The target is an Mth938 domain-containing protein, or possibly one domain of it. Its site is made mostly of loops, with contributions from strand and helix, and the binder is a helical miniprotein of 64 residues.

Target sequence: MASPKIASLSWGQMKVQGSTLTYKDCKVWPGGSRAWDWRETGTEHSPGVQPADVKEVAEKGVQTLVIGRGMSEALKVPPSTVEYLEKQGIDVRVLQTEQAVKEYNALVAQGVRVGGVFHSTC

Starting binder: LEQLMALLAMLTPEQRREFYEEFPHFRKYIRFKRRENGEDADGELTEAEYEELYLFVKNEYFGN

A model of the two together, with the target as the first chain:
């Protein structure tokens, strides 16, 4: 299954190919997307993105996982989360969310099995 | 600007406090975006930038 393209990004609003929803925070993987609900994992801007936040996407068998750490880069990504993914052989890209979307869509265009988690506010 | 101000007036005190805490981060995002486009990072928000913020507030606090 192909990774869906991120169709649009603005402050607090993301649209993903194949979804009728507008997301503030989203998870994407080959063949799907859904809202990234920080309440499920207890995530906050600090200490940041937890392994539990990326586990679902990682389990879809992605080669690369892109993390959009916020439009103003306020969302931290602890080393432990990166190490969790790298231990599974997943290449990790942590970027400001506009840059993350550009990188993610470029990987989609190359046919890479890419997933991501994106935060579209701070 | 007028549409944003009208919308902000409809927020609860708690929601308005959340907005004002977030606004500096929105400004930081705008500065970053302008610099990436080779523009002067400072100055008043444009109509388009106010529209982006307006749509965020509308969606976040009033839904669609």
């Amino acid at each position: 299954m192909a990774s869906p393209k991120i169709a649009s990004l603005s402050w607090g609003q993301m649209k993903v190919q194949g979804s009728t929803l507008t997301y503030k925070d989203c998870k994407v993987w080959p063949g799907g997307s859904r809202a990234w609900d920080w309440r499920e994992t207890g995530t906050e801007h600090s200490p940041g993105v937890q392994p539990a936040d990326v586990k679902e996407v990682a389990e879809k068998g992605v080669q690369t996982l892109v993390i959009g750490r916020g439009m103003s880069e306020a969302l931290k990504v602890p080393p432990s989360t990166v190490e969790y993914l790298e231990k599974q052989g997943i290449d990790v890209r942590v970027l400001q969310t506009e840059q993350a979307v550009k990188e993610y869509n470029a990987l989609v265009a190359q046919g890479v099995r890419v997933g991501g988690v994106f935060h579209s506010t701070c | 600007l007028e549409q944003l101000m009208a919308l902000l007036a409809m927020l609860t005190p708690e929601q308005r406090r959340e907005f004002y805490e977030e606004f500096p981060h929105f400004r930081k995002y705008i500065r970053f975006k302008r610099r990436e486009n080779g523009e002067d990072a400072d100055g008043e928000l444009t109509e388009a930038e106010y529209e982006e913020l307006y749509l965020f507030v509308k969606n976040e606090y009033f839904g669609n």

All structures and outcomes here are computed predictions, untested by experiment. Each variant is built from and compared with the current lead, initially the starting binder.

## Variant 1: Glu52

Problem: Binder Glu52 touches target Ser10 and Trp11, hydrogen-bonding to the latter's backbone. In which direction does Glu52 to Asp push predicted binding?

Solution: Sharply downward. No reliable pose emerges. Aspartate keeps the charge but may be too short to reach that backbone.

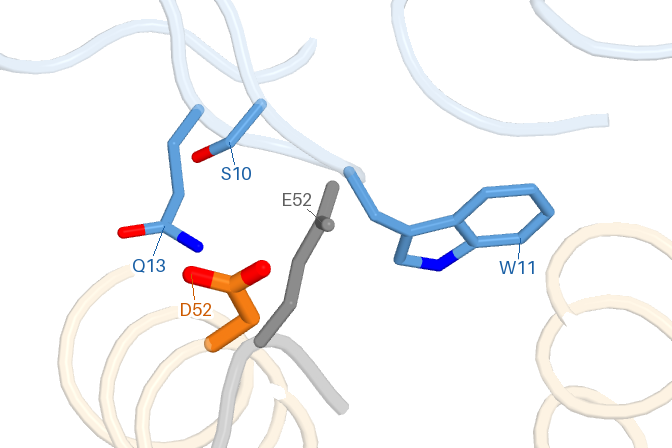
Glu52 to Asp, with the old side chain gray, the new one orange, and target Ser10, Trp11 and Gln13 blue. Only one of the repeated predictions is pictured each time, with dashes for its possible hydrogen bonds; the text counts only contacts that most of the models share.

## Variant 2: Tyr29

Problem: Binder Tyr29 rests against target Trp11, Met71 and Glu98. Consider Tyr29 to Glu. Does it raise, lower or preserve predicted binding?

Solution: It lowers it greatly, leaving the binder's placement uncertain. Glutamate probably sacrifices aromatic packing while bringing a like charge toward Glu98.

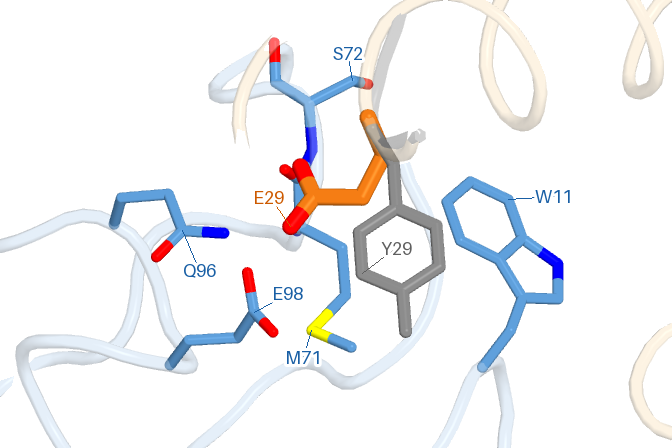
Tyr29 to Glu, laid onto the earlier pose, near target Trp11, Met71 and Glu98.

## Variant 3: Tyr29

Problem: With Tyr29 to Thr at that same patch, is the binder a weaker or stronger partner?

Solution: Much weaker, the prediction suggests, with no dependable pose. Threonine is uncharged, so losing the large aromatic side chain seems damaging in itself.

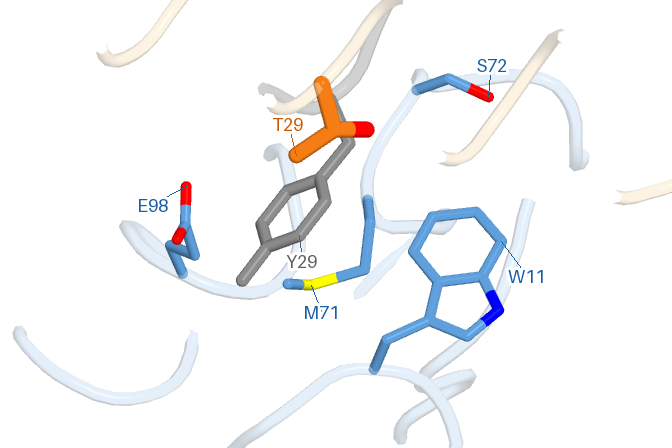
Tyr29 to Thr, near target Trp11, Met71 and Glu98.

## Variant 4: His25 and Glu52

Problem: Binder His25 hydrogen-bonds to target Ser72 and touches Cys122, while Glu52 holds the target's Trp11 backbone. Would I regret ordering His25 to Ser with Glu52 to Thr?

Solution: Probably; predicted binding worsens. Ser25 keeps only Cys122, and Thr52 makes a backbone hydrogen bond with target Gln13 instead. Binder Glu22 and Lys28 lose target Trp11 and Ser72, respectively. Either change could be responsible.

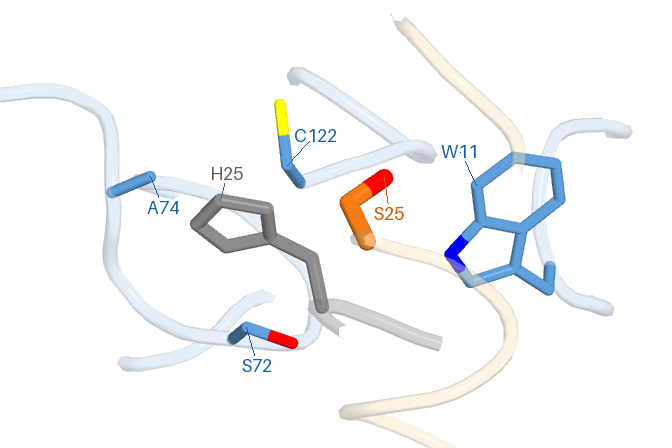
His25 to Ser, near target Trp11, Ser72 and Cys122.

## Variant 5: Lys28 and Leu55

Problem: Binder Lys28 hydrogen-bonds to the backbone of target Ser72, and Leu55 grazes target Gln13. Do Lys28 to Arg and Leu55 to Arg make a poorer binder than the current lead?

Solution: Yes, a poorer one is predicted. Arg28 touches Ser72 without the hydrogen bond, and Arg55 stays peripheral. The lost bond may matter, though neither change is tested alone.

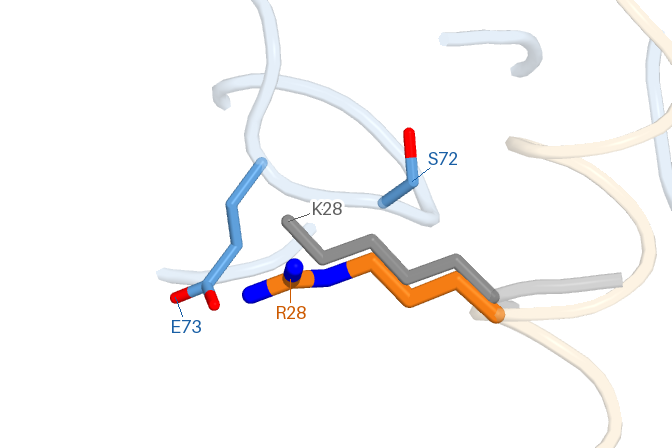
Lys28 to Arg, near target Ser72 and Glu73.

## Variant 6: Leu8 and Asn59

Problem: Binder Leu8 has no lasting target contact, and Asn59 only brushes target Gln13. In your view, do Leu8 to Val and Asn59 to Arg make the binder stick better?

Solution: Yes, predicted binding improves greatly, and both changes enter the current lead. Val8 still makes no steady contact, Arg59 skims target Gly12 and Gln13, and binder His25 now packs against target Ser72. These small differences do not explain so large a gain.

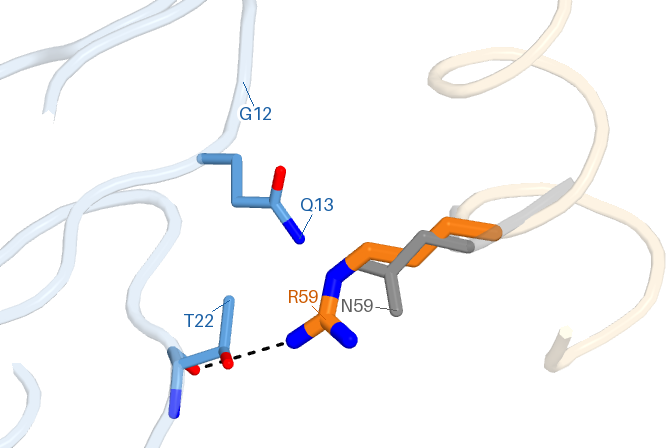
Asn59 to Arg, near target Gly12, Gln13 and Thr22.

## Variant 7: Lys33

Problem: Binder Lys33 forms a salt bridge with target Glu98. Which way does Lys33 to Arg move predicted binding?

Solution: Hardly anywhere, so lysine stays. Arginine keeps the bridge, suggesting that either positive side chain serves.

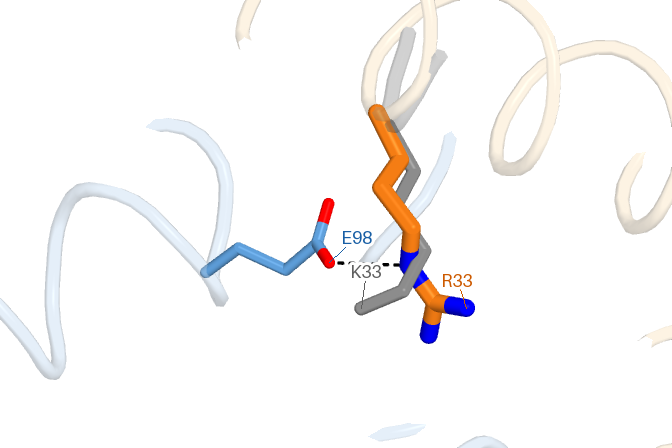
Lys33 to Arg, near target Glu98.

## Variant 8: Arg59

Problem: Binder Arg59 lightly touches target Gly12 and Gln13. Does Arg59 to Trp raise, lower or preserve modelled binding?

Solution: It lowers it. Trp59 lies against target Gln13, Thr22 and Lys24, while binder His25 loses its packing with target Ser72. Despite the added contact, this edge may suit arginine's flexible, charged side chain better than a bulky ring.

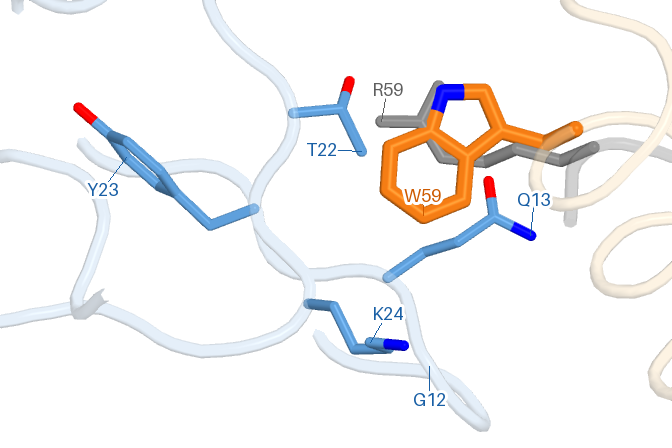
Arg59 to Trp, near target Gln13, Thr22 and Lys24.

## Variant 9: Glu22 and Lys33

Problem: Binder Glu22 touches and hydrogen-bonds to target Trp11, and Lys33 pairs with target Glu98. Do Glu22 to Ile and Lys33 to Arg give a weaker or stronger partner?

Solution: Weaker, by prediction. Ile22 keeps only the packing, and Arg33 scarcely reaches Glu98. Binder Glu52 loses Trp11, although binder Tyr29 gains a hydrogen bond to Glu98. Since Arg33 alone is neutral, the branched isoleucine or the combination is the likely cause.

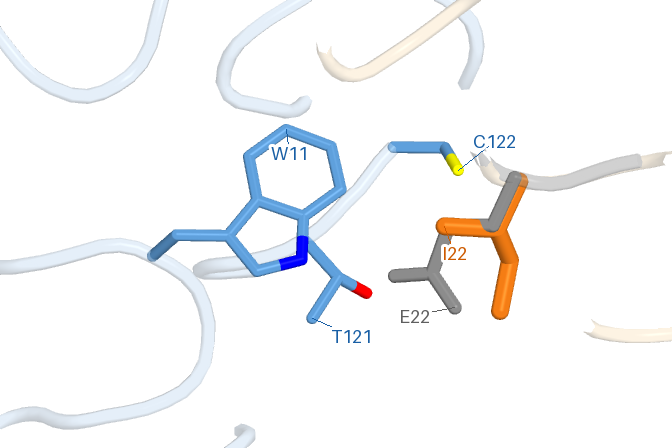
Glu22 to Ile, near target Trp11, Thr121 and Cys122.

## Variant 10: Phe32

Problem: Binder Phe32 leans on target Gln96 and Gln99. Is Phe32 to Leu an order I would regret?

Solution: Not really; predicted binding is about unchanged, and the current lead stands. Leu32 meets target Glu73 instead, and binder His25 stops packing against target Ser72. The ring appears dispensable here.

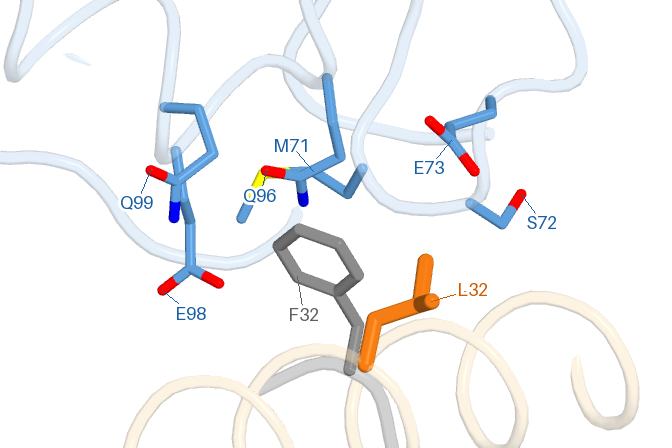
Phe32 to Leu, near target Glu73, Gln96 and Gln99.

## Variant 11: Phe26 and Arg59

Problem: Binder Phe26 presses on target Trp11, and Arg59 brushes target Gly12 and Gln13. Is the variant with Phe26 to Leu and Arg59 to Lys a poorer binder?

Solution: Yes, far poorer in the prediction, which settles on no trustworthy pose. Losing a ring beside Trp11 is a plausible cause, but lysine may contribute.

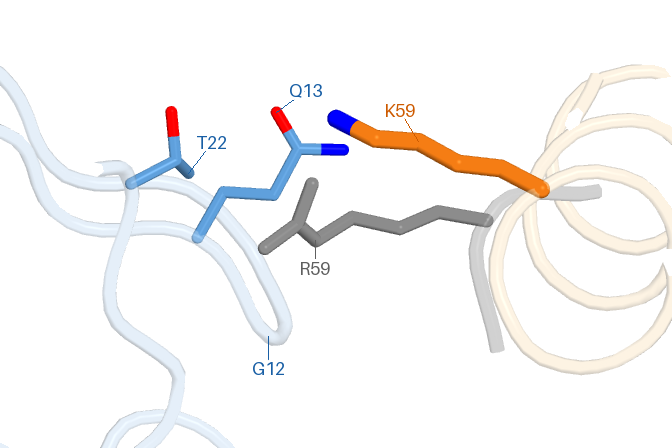
Arg59 to Lys, near target Gly12, Gln13 and Thr22.

## Variant 12: Phe32 and Glu52

Problem: Binder Phe32 touches target Gln96 and Gln99, and Glu52 bonds to the target's Trp11 backbone. Would Phe32 to Tyr with Glu52 to Gln help the binder stick?

Solution: No, predicted binding is much worse. Yet Gln52 keeps the Trp11 contacts, and binder Tyr32 and Tyr29 gain hydrogen bonds to target Gln99 and Glu98, respectively. Binder Glu36 now lies near Glu98, so repulsion may contribute, as may the charge lost at position 52. The two changes cannot be separated.

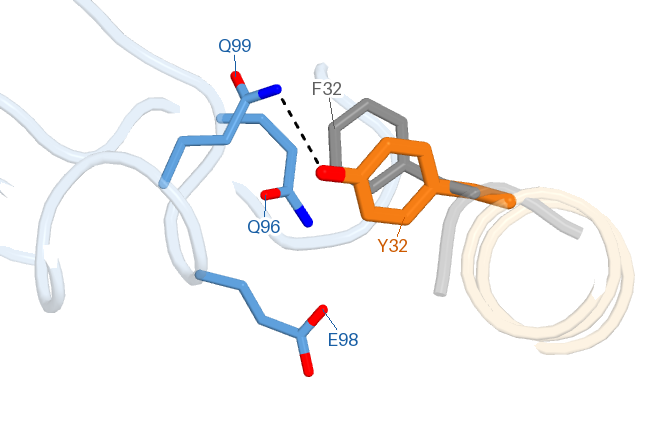
Phe32 to Tyr, near target Gln96, Glu98 and Gln99.

## Variant 13: Glu60

Problem: Binder Glu60 forms a salt bridge with target Lys24. In which direction does Glu60 to Leu push expected binding?

Solution: Steeply downward. Leu60 finds no stable contact, and binder His25 loses its packing with target Ser72. The charge pair probably anchors this end of the third helix.

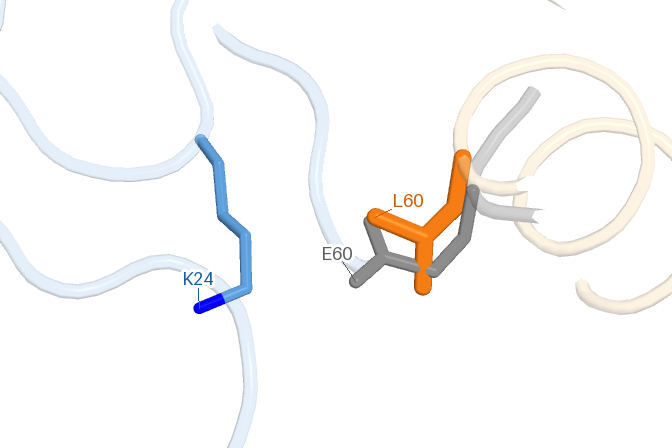
Glu60 to Leu, near target Lys24.

## Variant 14: Glu36

Problem: Binder Glu36 hydrogen-bonds to target Gln99. Consider Glu36 to Arg. Does it raise, lower or preserve predicted binding?

Solution: It raises it, and Arg36 joins the current lead. It rests against target Glu98 and forms a salt bridge with it. Replacing a negative charge with a positive one near that acid likely explains the gain.

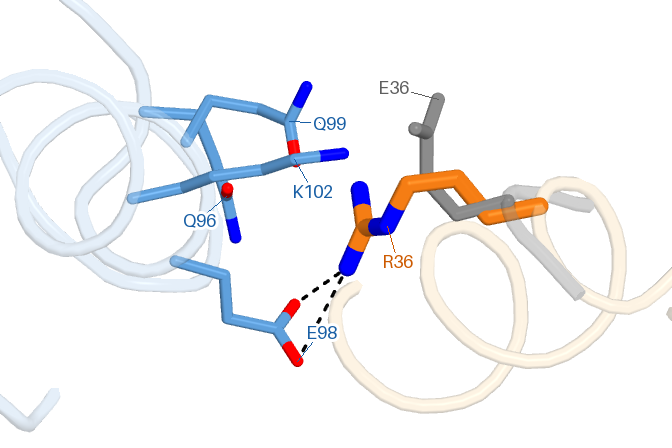
Glu36 to Arg, near target Glu98 and Gln99.

## Variant 15: Tyr29

Problem: Binder Tyr29 still contacts target Trp11, Met71 and Glu98. Does Tyr29 to Phe make a weaker or stronger partner?

Solution: Weaker, as modelled. Phe29 touches the same residues, so the contacts leave this unexplained. The hydroxyl may help near Glu98, to which Tyr29 hydrogen-bonds in some variants.

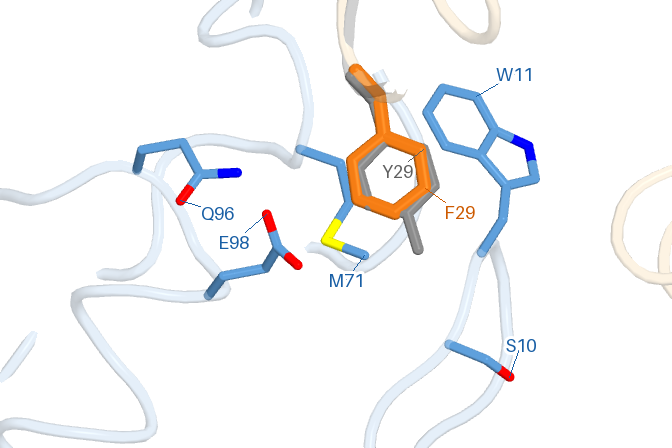
Tyr29 to Phe, near target Trp11, Met71 and Glu98.

## Variant 16: Glu22 and Lys33

Problem: Binder Glu22 hydrogen-bonds to target Trp11 and touches Cys122, while Lys33 bridges to target Glu98. Would I regret ordering Glu22 to Leu with Lys33 to His?

Solution: Not really; predicted binding holds roughly level, and neither change is kept. Leu22 only packs against Trp11, His33 hydrogen-bonds to Glu98, and binder Arg36 gains a hydrogen bond to target Gln96. Arg36 may make the bridge from position 33 less necessary.

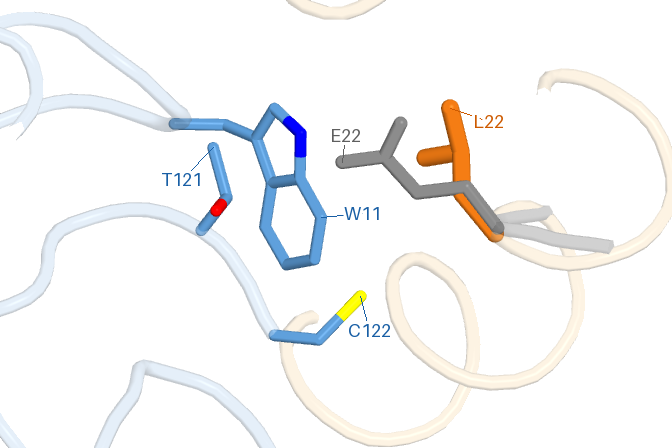
Glu22 to Leu, near target Trp11 and Cys122.

## Variant 17: Glu22

Problem: Binder Glu22 sits against target Trp11 and Cys122. Would you expect Glu22 to Gln to make the binder stick better?

Solution: No, computed binding stays about where it is, and glutamate remains. Gln22 preserves the packing and hydrogen bond, so the charge seems unnecessary. Binder Glu60 adds packing against target Lys24.

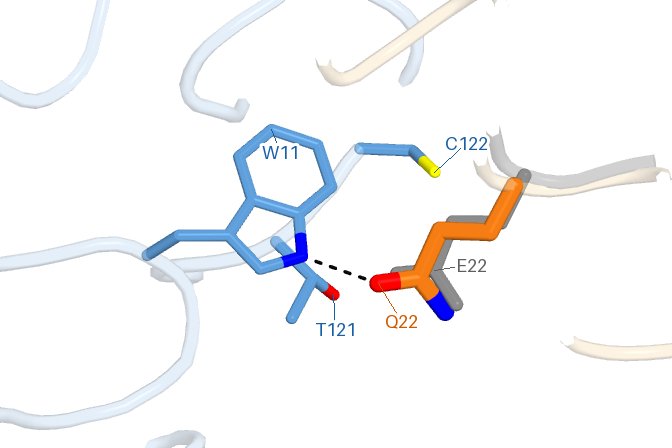
Glu22 to Gln, near target Trp11 and Cys122.

## Variant 18: Glu22 and Pro24

Problem: Binder Glu22 contacts target Trp11 and Cys122, while binder Pro24 has no steady target partner. Which way do Glu22 to Gln and Pro24 to Arg push predicted binding?

Solution: Downward. Gln22 keeps only its hydrogen bond, and Arg24 finds no regular partner. Binder His25 gains contact with Trp11 and Tyr29 a hydrogen bond to target Glu98, but binder Lys28 loses its bond to target Ser72, and Phe32 leaves target Ser72 and Glu73. As Gln22 alone is neutral, proline may help position the second helix.

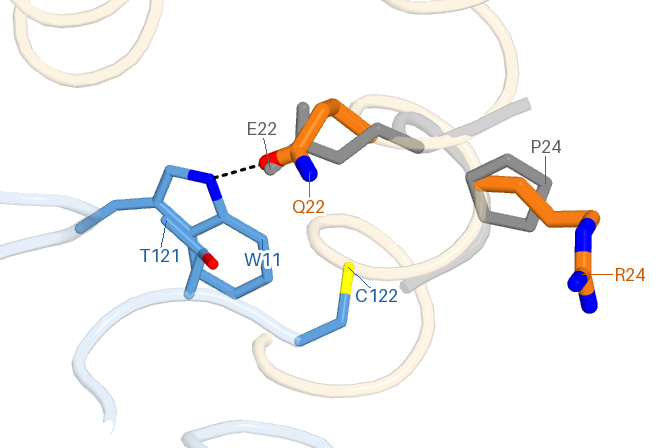
Glu22 to Gln and Pro24 to Arg, with target Trp11, Thr121 and Cys122.

## What the predictions favor

The best design overall is variant 14, carrying Leu8 to Val, Glu36 to Arg and Asn59 to Arg. It is predicted to bind far better than the starting binder, with a confidently modelled interface.

Final binder: LEQLMALVAMLTPEQRREFYEEFPHFRKYIRFKRRRNGEDADGELTEAEYEELYLFVKREYFGN

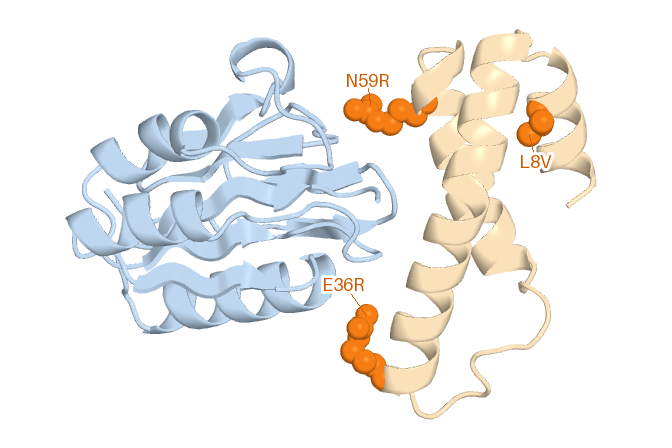
The final complex, with the target pale blue, the binder pale orange and the changed side chains as orange spheres.

The predictions favor surrounding target Trp11 with the binder's aromatic Phe26, Tyr29 and Phe56. The evidence is firmest for Tyr29, where even phenylalanine falls short; Phe26 is changed only in a pair, and Phe56 never. Binder Glu52 holds the Trp11 backbone, and every variant replacing it fares worse. Binder His25 and Lys28 supply hydrogen bonds to target Ser72 that also seem worth keeping.

Around this core, the predictions favor complementary charges: binder Glu60 against target Lys24, and binder Arg36, alongside Lys33, against target Glu98. Binder Val8 and Arg59 help as a pair, while positions 22, 32 and 33 tolerate some substitutions. On the binder, the results argue against a small or acidic residue at 29, an acid at 36, a shorter side chain at 52, tryptophan at 59, losing the acid at 60 and, less certainly, replacing Pro24.